Side-chain recognition between an antibody Fv and an XRE family regulator

The target was an XRE family transcriptional regulator from Terrisporobacter.

Target sequence (residues cited without a prefix): MENLETVKLMSLLNNIDDESNLDDFISNTLDNSKNIRLCEYFEEVFREKNLSKSTVIKNADLDRTYGYEILRGDKKPSRDKILQLCIGGDFTLAETNKALKIGNCGELYPKIMRDSVIIFGINKNLNILRINELLSSYNVALLGYE

Starting Fv (heavy chain H: and light chain L:, each numbered sequentially): VH: QVQLVQSGAEVKKPGSSVKVSCKASGYTSTILVFHWVRQAPGQGLEWMGWIIVDYDVEQYNEKFKGRVTITADKSTSTAYMELSSLRSEDTAVYYCARVPQGILYWGQGTTVTVSS VL: DIQMTQSPSSLSASVGDRVTITCKASQNIEKNLAWYQQKPGKAPKSLISSASTLQSGVPSRFSGSGSGTDFTLTISSLQPEDFATYFCQQLEFLPTTFGQGTKVEIK

Backbone model:
């Protein structure tokens, strides 16, 4: 998959000829979009989907208190907790992988058995219960049982 | 009690096809997944593929993807594995398996002998 | 594909002996490993899942350990009914793959 922003940035960098031009490039081109926090990303997507935090936490099969701590940014969730929130929030695969990336976790990879089942479940819009039934059927670890 | 009953032993000529059935019975979860595994005489186990019956979606070990077809009939809770263009090295016991509610069950196995 | 290498390929032991079988994966499979027992002419029987979880109905003399690439099945006191071939299976990567087996013979 080609990243057009990366190609453009590489072209600009190749034309820089001294340090002052590099400083200008950093200031003007690499913009400064701050690192979006995972909790901010979740809130953005929930807003777009018109979902409340309480509904998502329930559908994610998360402890209520811990779910709110994650969504406030007070706790750093494990990969599985990010996945549970994404499934509970009806995230697409692209939205889920972006959440994983923001959370500094590995994206879902289809050659890993457990991940391929989770990808299938996300693409079929299955809930946590149905995804866990599939995971059990492949004799791999369930979501929410860590 | 979950049970998996497979079709009987078969003797086949090289170049022909074989279709093995596996019928599940007993109370289980709502999602029906069958795995297929084979074992050549004196050899280890080899995974062939699986099918998710509820969604009619299958995945194959690439080793067999040109020759294996896995299908199912949800109304009878039966899965089928068909292997075509049989060779002598396809002589094996073919097993189906399921993991309902986290408990792995195996069929009794179906012996397929490929000989001229 | 992930290679699963078992050691030894066969062994002879006496009733009451402690038997150890190892399984080595060609890549990190975390704890996604299962152990099976197979007697001649029979379907395999599940012993252990997730590297160390003993299956229901399996005697407590069986245990599993390991993570990553190195895994061990132990029979603490071998019984006559434990004469069988034992297989490991990795469930981390597609396609799921099995070790070549370890035949345990009673002297």
């Amino acid at each position: 998959m080609e990243n057009l922003e990366t190609v453009k940035l590489m072209s600009l960098l190749n034309n820089i000829d001294d340090e002052s031009n590099l400083d200008d490039f950093i200031s003007n081109t690499l913009d400064n979009s701050k690192n979006i926090r995972l909790c901010e990303y979740f809130e953005e997507v929930f807003r777009e989907k018109n979902l409340s935090k309480s509904t998502v936490i329930k559908n994610a099969d998360l402890d209520r208190t811990y779910g709110y701590e994650i969504l406030r940014g007070d706790k750093k969730p494990s990969r599985d907790k990010i996945l549970q929130l994404c499934i509970g929030g009806d995230f697409t695969l692209a939205e889920t992988n972006k959440a994983l990336k923001i959370g500094n976790c590995g994206e879902l990879y289809p050659k890993i058995m457990r991940d391929s089942v989770i990808i299938f479940g996300i693409n079929k819009n299955l809930n946590i219960l149905r995804i866990n039934e599939l995971l059990s059927s492949y004799n791999v670890a369930l979501l929410g049982y860590e | 009690q979950v049970q998996l009953v497979q079709s009987g032993a078969e003797v086949k000529k090289p170049g022909s096809s074989v279709k093995v059935s596996c019928k599940a019975s007993g109370y289980t979860s709502t999602i029906l997944v069958f795995h297929w595994v084979r074992q050549a005489p004196g050899q280890g186990l080899e995974w062939m593929g699986w099918i998710i019956v509820d969604y009619d979606v299958e995945q194959y070990n690439e080793k067999f993807k040109g020759r294996v077809t896995i299908t199912a009939d949800k109304s009878t809770s039966t899965a089928y594995m068909e292997l075509s263009s049989l060779r002598s090295e396809d002589t094996a016991v073919y097993y189906c398996a399921r993991v309902p509610q986290g408990i792995l069950y195996w069929g009794q196995g179906t012996t397929v002998t490929v000989s001229s | 594909d992930i290679q699963m290498t078992q050691s030894p390929s066969s062994l002879s032991a006496s009733v009451g002996d402690r038997v150890t079988i190892t399984c080595k994966a060609s890549q990190n499979i975390e704890k996604n490993l299962a152990w099976y027992q197979q007697k001649p002419g029979k379907a395999p029987k599940s012993l252990i899942s997730s590297a160390s979880t003993l299956q229901s109905g399996v005697p407590s003399r069986f245990s599993g350990s390991g993570s990553g690439t190195d895994f061990t099945l132990t029979i603490s006191s071998l019984q006559p009914e434990d004469f069988a071939t034992y297989f490991c299976q990795q469930l981390e990567f597609l396609p799921t793959t099995f070790g070549q087996g370890t035949k345990v013979e009673i002297k």

All structures and effects on binding described here were computed, not measured.

1. H:Pro100Ile, in CDR-H3, was predicted to strengthen binding relative to the starting design. Neither side chain made steady contact with the target, and a backbone hydrogen bond from H:Gly102 to Ser136 was lost, so the contacts did not explain the gain. Removing proline's ring may have let the loop settle differently. This mutant became the baseline.

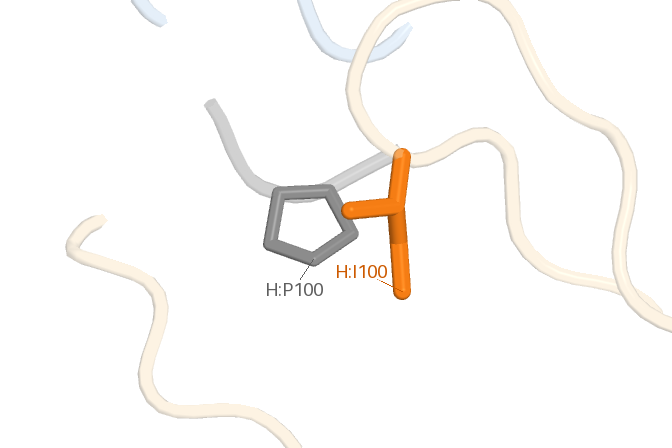
H:Pro100Ile, with no target residue near enough to draw; close-ups show the old side chain in gray, the new in orange and target residues in blue. These views use one predicted model apiece and draw its polar contacts as dashes; the text follows the consensus of the predictions, so the two can differ.

2. H:Thr30Gln/L:Phe93Ser was predicted to weaken binding greatly. In the baseline, H:Thr30 of CDR-H1 hydrogen-bonded to Glu133, and L:Phe93 of CDR-L3 lay against Ile112. The mutant could not be placed reliably on the target. Serine offers little nonpolar surface to an isoleucine, and glutamine holds its polar group farther out than threonine, so either edit could have been responsible.

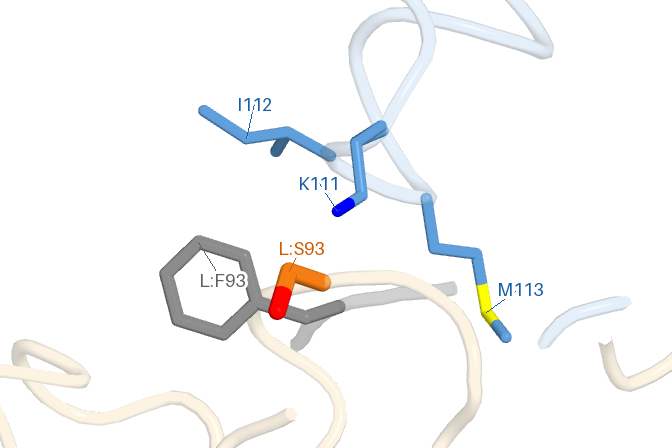
L:Phe93Ser beside Lys111, Ile112 and Met113.

3. A large loss of binding was predicted for H:Ile52Ser/L:Ser49Arg. H:Ile52, in CDR-H2, had rested on the hydrophobic helix residues Phe120 and Leu134, while the framework residue L:Ser49 only grazed Asn139. No dependable arrangement of the complex emerged. Stripping away the isoleucine's hydrocarbon was a plausible cause, although the bulky arginine may also have interfered.

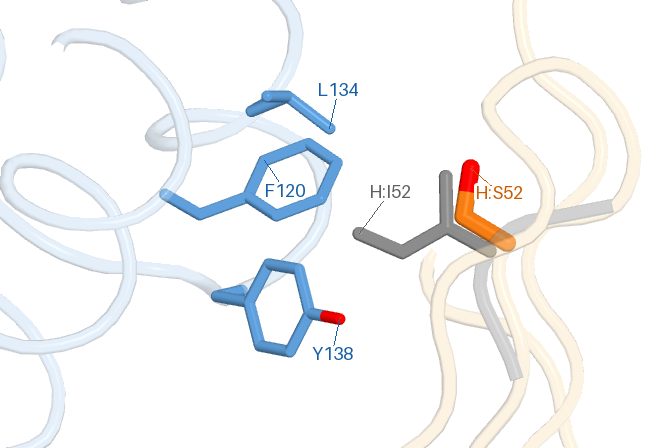
H:Ile52Ser, superimposed on the baseline pose, with Phe120, Leu134 and Tyr138.

4. H:Ile52Arg alone was predicted to diminish binding. The mutant's position on the target was again uncertain, leaving its contacts unknown. Phe120 and Leu134 offer no partner for a charge, which suggested that this site favored a compact, nonpolar side chain.

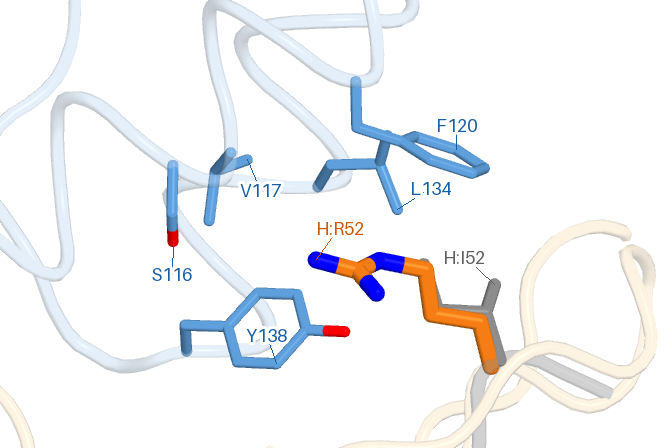
H:Ile52Arg among Ser116, Val117, Phe120, Leu134 and Tyr138.

5. H:Tyr55Trp/L:Ser49Val left predicted binding about the same. Tryptophan at this CDR-H2 position kept the tyrosine's contacts with Phe120 and Leu126 and also reached Lys124. L:Val49, like the serine, merely brushed Asn139. The larger ring appeared to fit, but the pair brought no net benefit and was not kept.

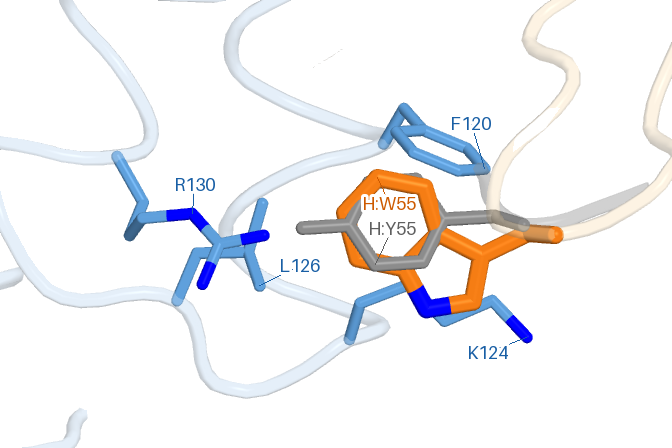
H:Tyr55Trp with Phe120, Lys124, Leu126 and Arg130.

6. L:Glu92Tyr, in CDR-L3, was predicted to boost binding. The glutamate had contributed a main-chain hydrogen bond to the backbone of Met113. Tyrosine preserved it and added packing against Ile112, a loop residue probably better served by a nonpolar surface than by a carboxylate. The edit joined H:Pro100Ile in the baseline.

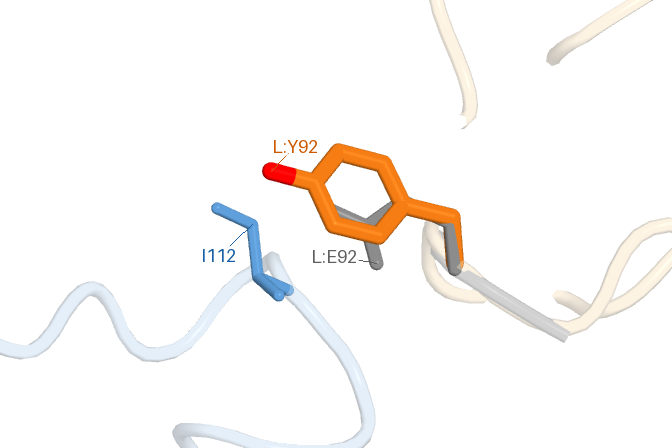
L:Glu92Tyr next to Ile112, with the earlier binder superimposed on the new pose.

7. With H:Val99Asn, predicted binding was essentially unchanged. The CDR-H3 valine had touched Ser136, Ser137 and Asn139, whereas asparagine touched only the two serines. This polar stretch of the target seemed to tolerate an amide without rewarding it, and valine stayed.

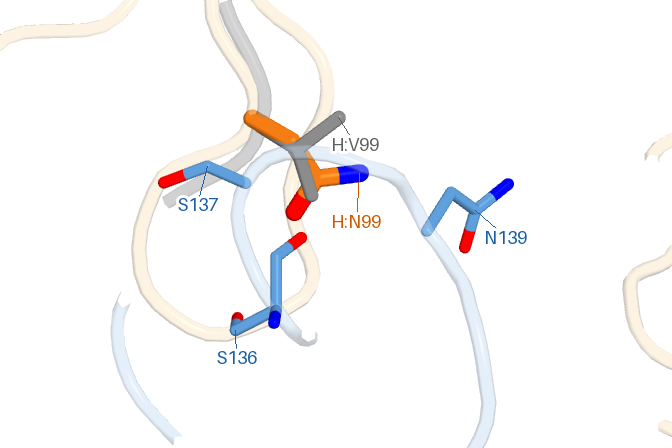
H:Val99Asn facing Ser136, Ser137 and Asn139.

8. H:Ile31Tyr, in CDR-H1, made no appreciable difference to predicted binding. Both side chains lay along Arg130, Glu133 and Leu134 on a target helix. Neighboring H:Thr30 gained packing against Arg130 and Glu133, while H:Tyr55 lost touch with Leu126. These shifts may have offset one another, and isoleucine was retained.

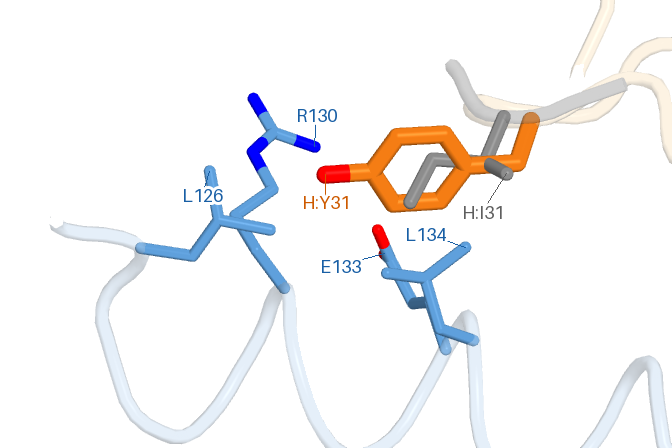
H:Ile31Tyr with Leu126, Arg130, Glu133 and Leu134.

9. L:Tyr92Lys was predicted to leave binding much as it was. Lysine kept both the backbone hydrogen bond to Met113 and the contact with Ile112, presumably through its hydrocarbon stem. An aromatic ring therefore seemed unnecessary: the earlier gain could have come from covering Ile112, removing a negative charge, or both. The baseline kept tyrosine.

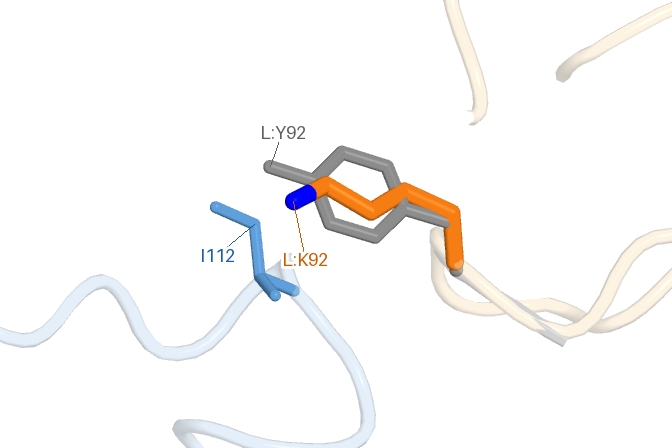
L:Tyr92Lys alongside Ile112.

10. L:Asn32Tyr/L:Leu91Trp was predicted to strengthen binding greatly. L:Asn32, in CDR-L1, had made no lasting contact, but tyrosine reached Val140 and Ala141. In CDR-L3, L:Leu91 had only skimmed Met113, Tyr138, Asn139 and Val140, whereas tryptophan settled against Tyr138 and Asn139. The two broad rings apparently filled loosely occupied space where the target's helix gives way to a loop. Their separate shares were unresolved, and both entered the baseline.

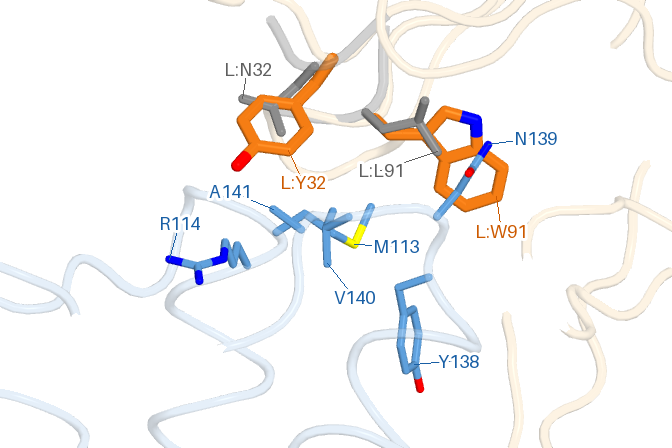
L:Asn32Tyr/L:Leu91Trp with Met113, Arg114, Tyr138, Asn139, Val140 and Ala141.

11. Weaker binding was predicted for H:His35Leu/L:Trp91Tyr. H:His35, in CDR-H1, had hydrogen-bonded to the backbone of Ser137 and packed against Tyr138. Leucine, whose side chain cannot form such a bond, held neither contact. L:Tyr91 touched Met113, Asn139 and Val140 but not Tyr138, and L:Tyr32 lost Ala141. Both edits thus withdrew contact from Tyr138, and neither could be blamed alone.

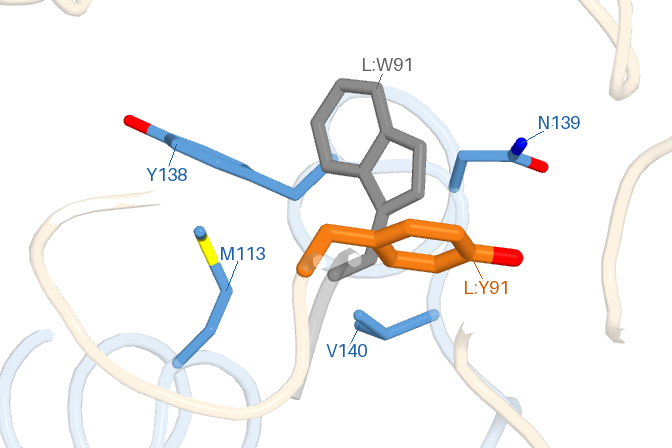
L:Trp91Tyr with Met113, Tyr138, Asn139 and Val140.

12. H:Tyr55Gly was predicted to weaken binding. The tyrosine had covered Phe120 and Leu126, and glycine, having no side chain, made no stable contact. The loss probably reflected the uncovering of this hydrophobic patch, perhaps together with a more flexible CDR-H2.

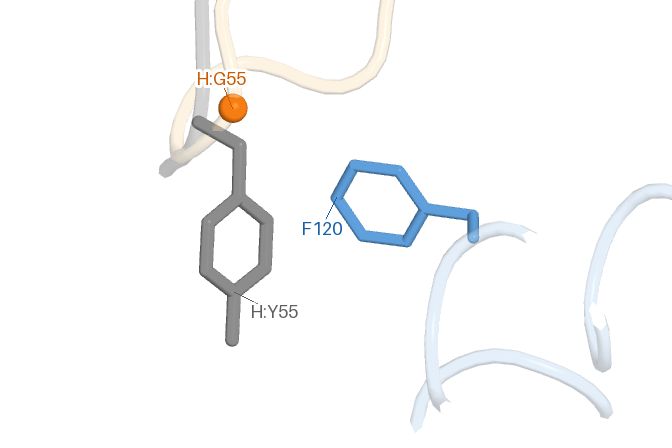
H:Tyr55Gly near Phe120, with the baseline binder superimposed on the mutant's pose.

13. H:Tyr55Leu/L:Tyr32Leu was predicted to diminish binding sharply. H:Leu55 still met Phe120 but no longer Leu126. L:Leu32 gave up the tyrosine's packing on Val140 and Ala141, keeping only glancing contact with Asn139 and Val140. Hydrophobicity alone seemed insufficient at one or both sites, since leucine lacks the reach and flat face of a ring.

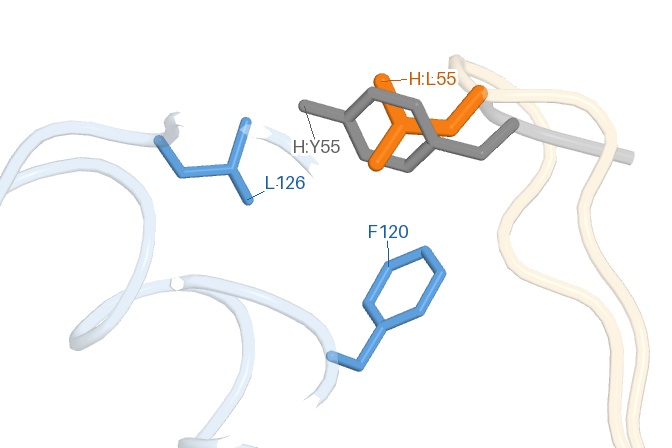
H:Tyr55Leu with Phe120 and Leu126.

14. For H:Ile52Val/H:Tyr55Lys, the prediction was much weaker binding. Valine, one carbon smaller than isoleucine, kept Leu134 but lost Phe120, and lysine kept Phe120 but lost Leu126. A hydrogen bond gained between H:Thr30 and Arg130 did not compensate. Together the edits probably left too little nonpolar surface over the patch and brought a charge close to it.

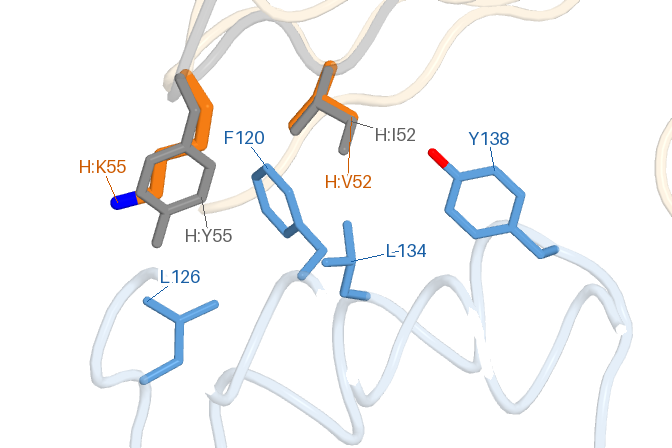
H:Ile52Val/H:Tyr55Lys with Phe120, Leu126, Leu134 and Tyr138.

15. H:Val99Thr was predicted to weaken binding. Threonine kept Ser136 and Ser137 but lost Asn139. Asparagine had done the same without penalty, so neither that loss nor polarity alone explained the result. Here, however, H:Trp50 in CDR-H2 also lost its packing on Met113 and its hydrogen bond to Tyr138, suggesting that the cost was indirect.

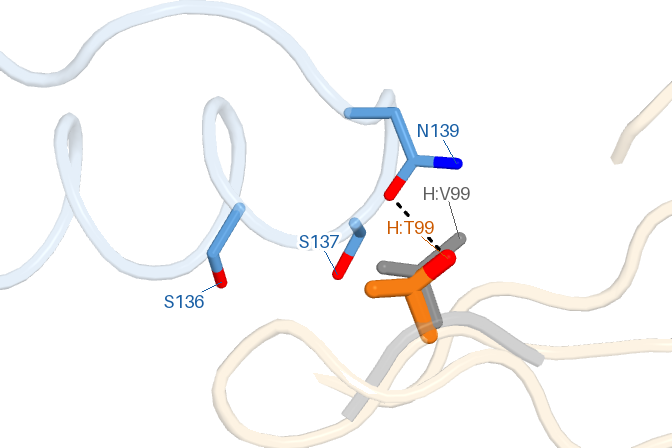
H:Val99Thr with Ser136, Ser137 and Asn139, the baseline binder superimposed on the mutant's pose.

16. H:Tyr55Phe had little effect on predicted binding. Phenylalanine maintained contact with Phe120 and Leu126 and also touched Lys124, as tryptophan had. The ring, rather than the hydroxyl group, thus appeared to be what mattered. Tyrosine remained in the baseline.

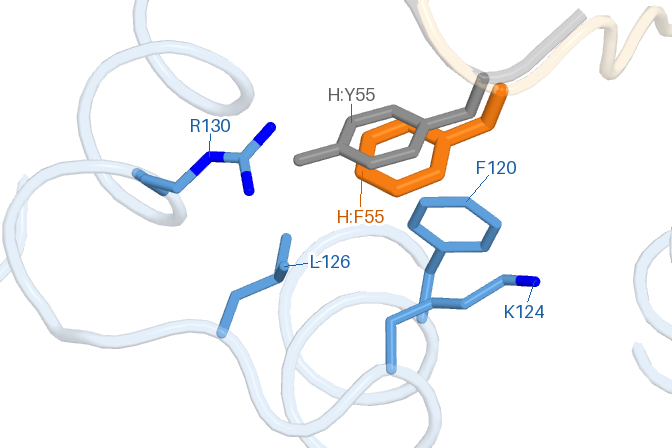
H:Tyr55Phe with Phe120, Lys124, Leu126 and Arg130, the baseline binder superimposed on the mutant's pose.

17. H:Val33Ile, in CDR-H1, was predicted to diminish binding. Valine had fitted against both Ser137 and Tyr138, while isoleucine touched only Tyr138. That a larger residue lost a contact suggested a snug site with little room for another carbon. The edit was not kept.

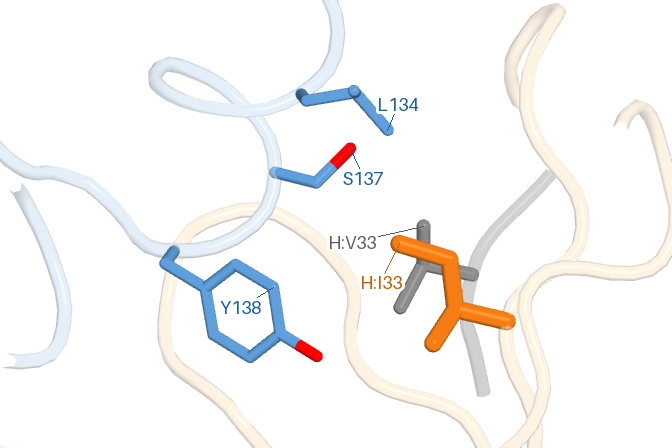
H:Val33Ile with Leu134, Ser137 and Tyr138.

The best design overall was mutant 10, which carried H:Pro100Ile, L:Asn32Tyr, L:Leu91Trp and L:Glu92Tyr. Its interface was modelled with confidence, and it was predicted to bind much more strongly than the starting Fv.

Final sequence: VH: QVQLVQSGAEVKKPGSSVKVSCKASGYTSTILVFHWVRQAPGQGLEWMGWIIVDYDVEQYNEKFKGRVTITADKSTSTAYMELSSLRSEDTAVYYCARVIQGILYWGQGTTVTVSS VL: DIQMTQSPSSLSASVGDRVTITCKASQNIEKYLAWYQQKPGKAPKSLISSASTLQSGVPSRFSGSGSGTDFTLTISSLQPEDFATYFCQQWYFLPTTFGQGTKVEIK

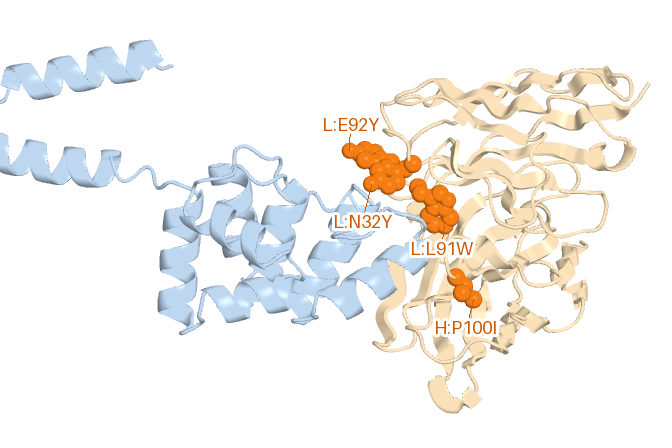
The final complex, with the target in pale blue, the binder in pale orange and side chains that differ from the start as orange spheres.

The predictions favored nonpolar cover for the patch formed by Phe120, Leu126 and Leu134: isoleucine at H:52 and an aromatic ring at H:55, supported by H:Ile31 and H:Val57. Around Ser137 and Tyr138 they favored a close fit, with valine at H:33 and H:99 and hydrogen bonds from H:His35 and H:Trp50. The largest predicted gain came from pairing large aromatics at L:32 and L:91 against the stretch from Tyr138 to Ala141.

Along Lys111 to Met113, the favored design made backbone hydrogen bonds through L:92 and L:94 and covered Ile112 with L:Phe93 and a tyrosine at L:92, where lysine served about equally well. Isoleucine was preferred to proline at H:100, despite making no steady contact.

The predictions argued against arginine at H:52, glycine at H:55, isoleucine at H:33, threonine at H:99 and glutamate at L:92. They also disfavored shrinking H:Ile52, L:Tyr32, L:Trp91 or L:Phe93 and replacing H:Thr30 or H:His35, although that evidence came only from paired edits.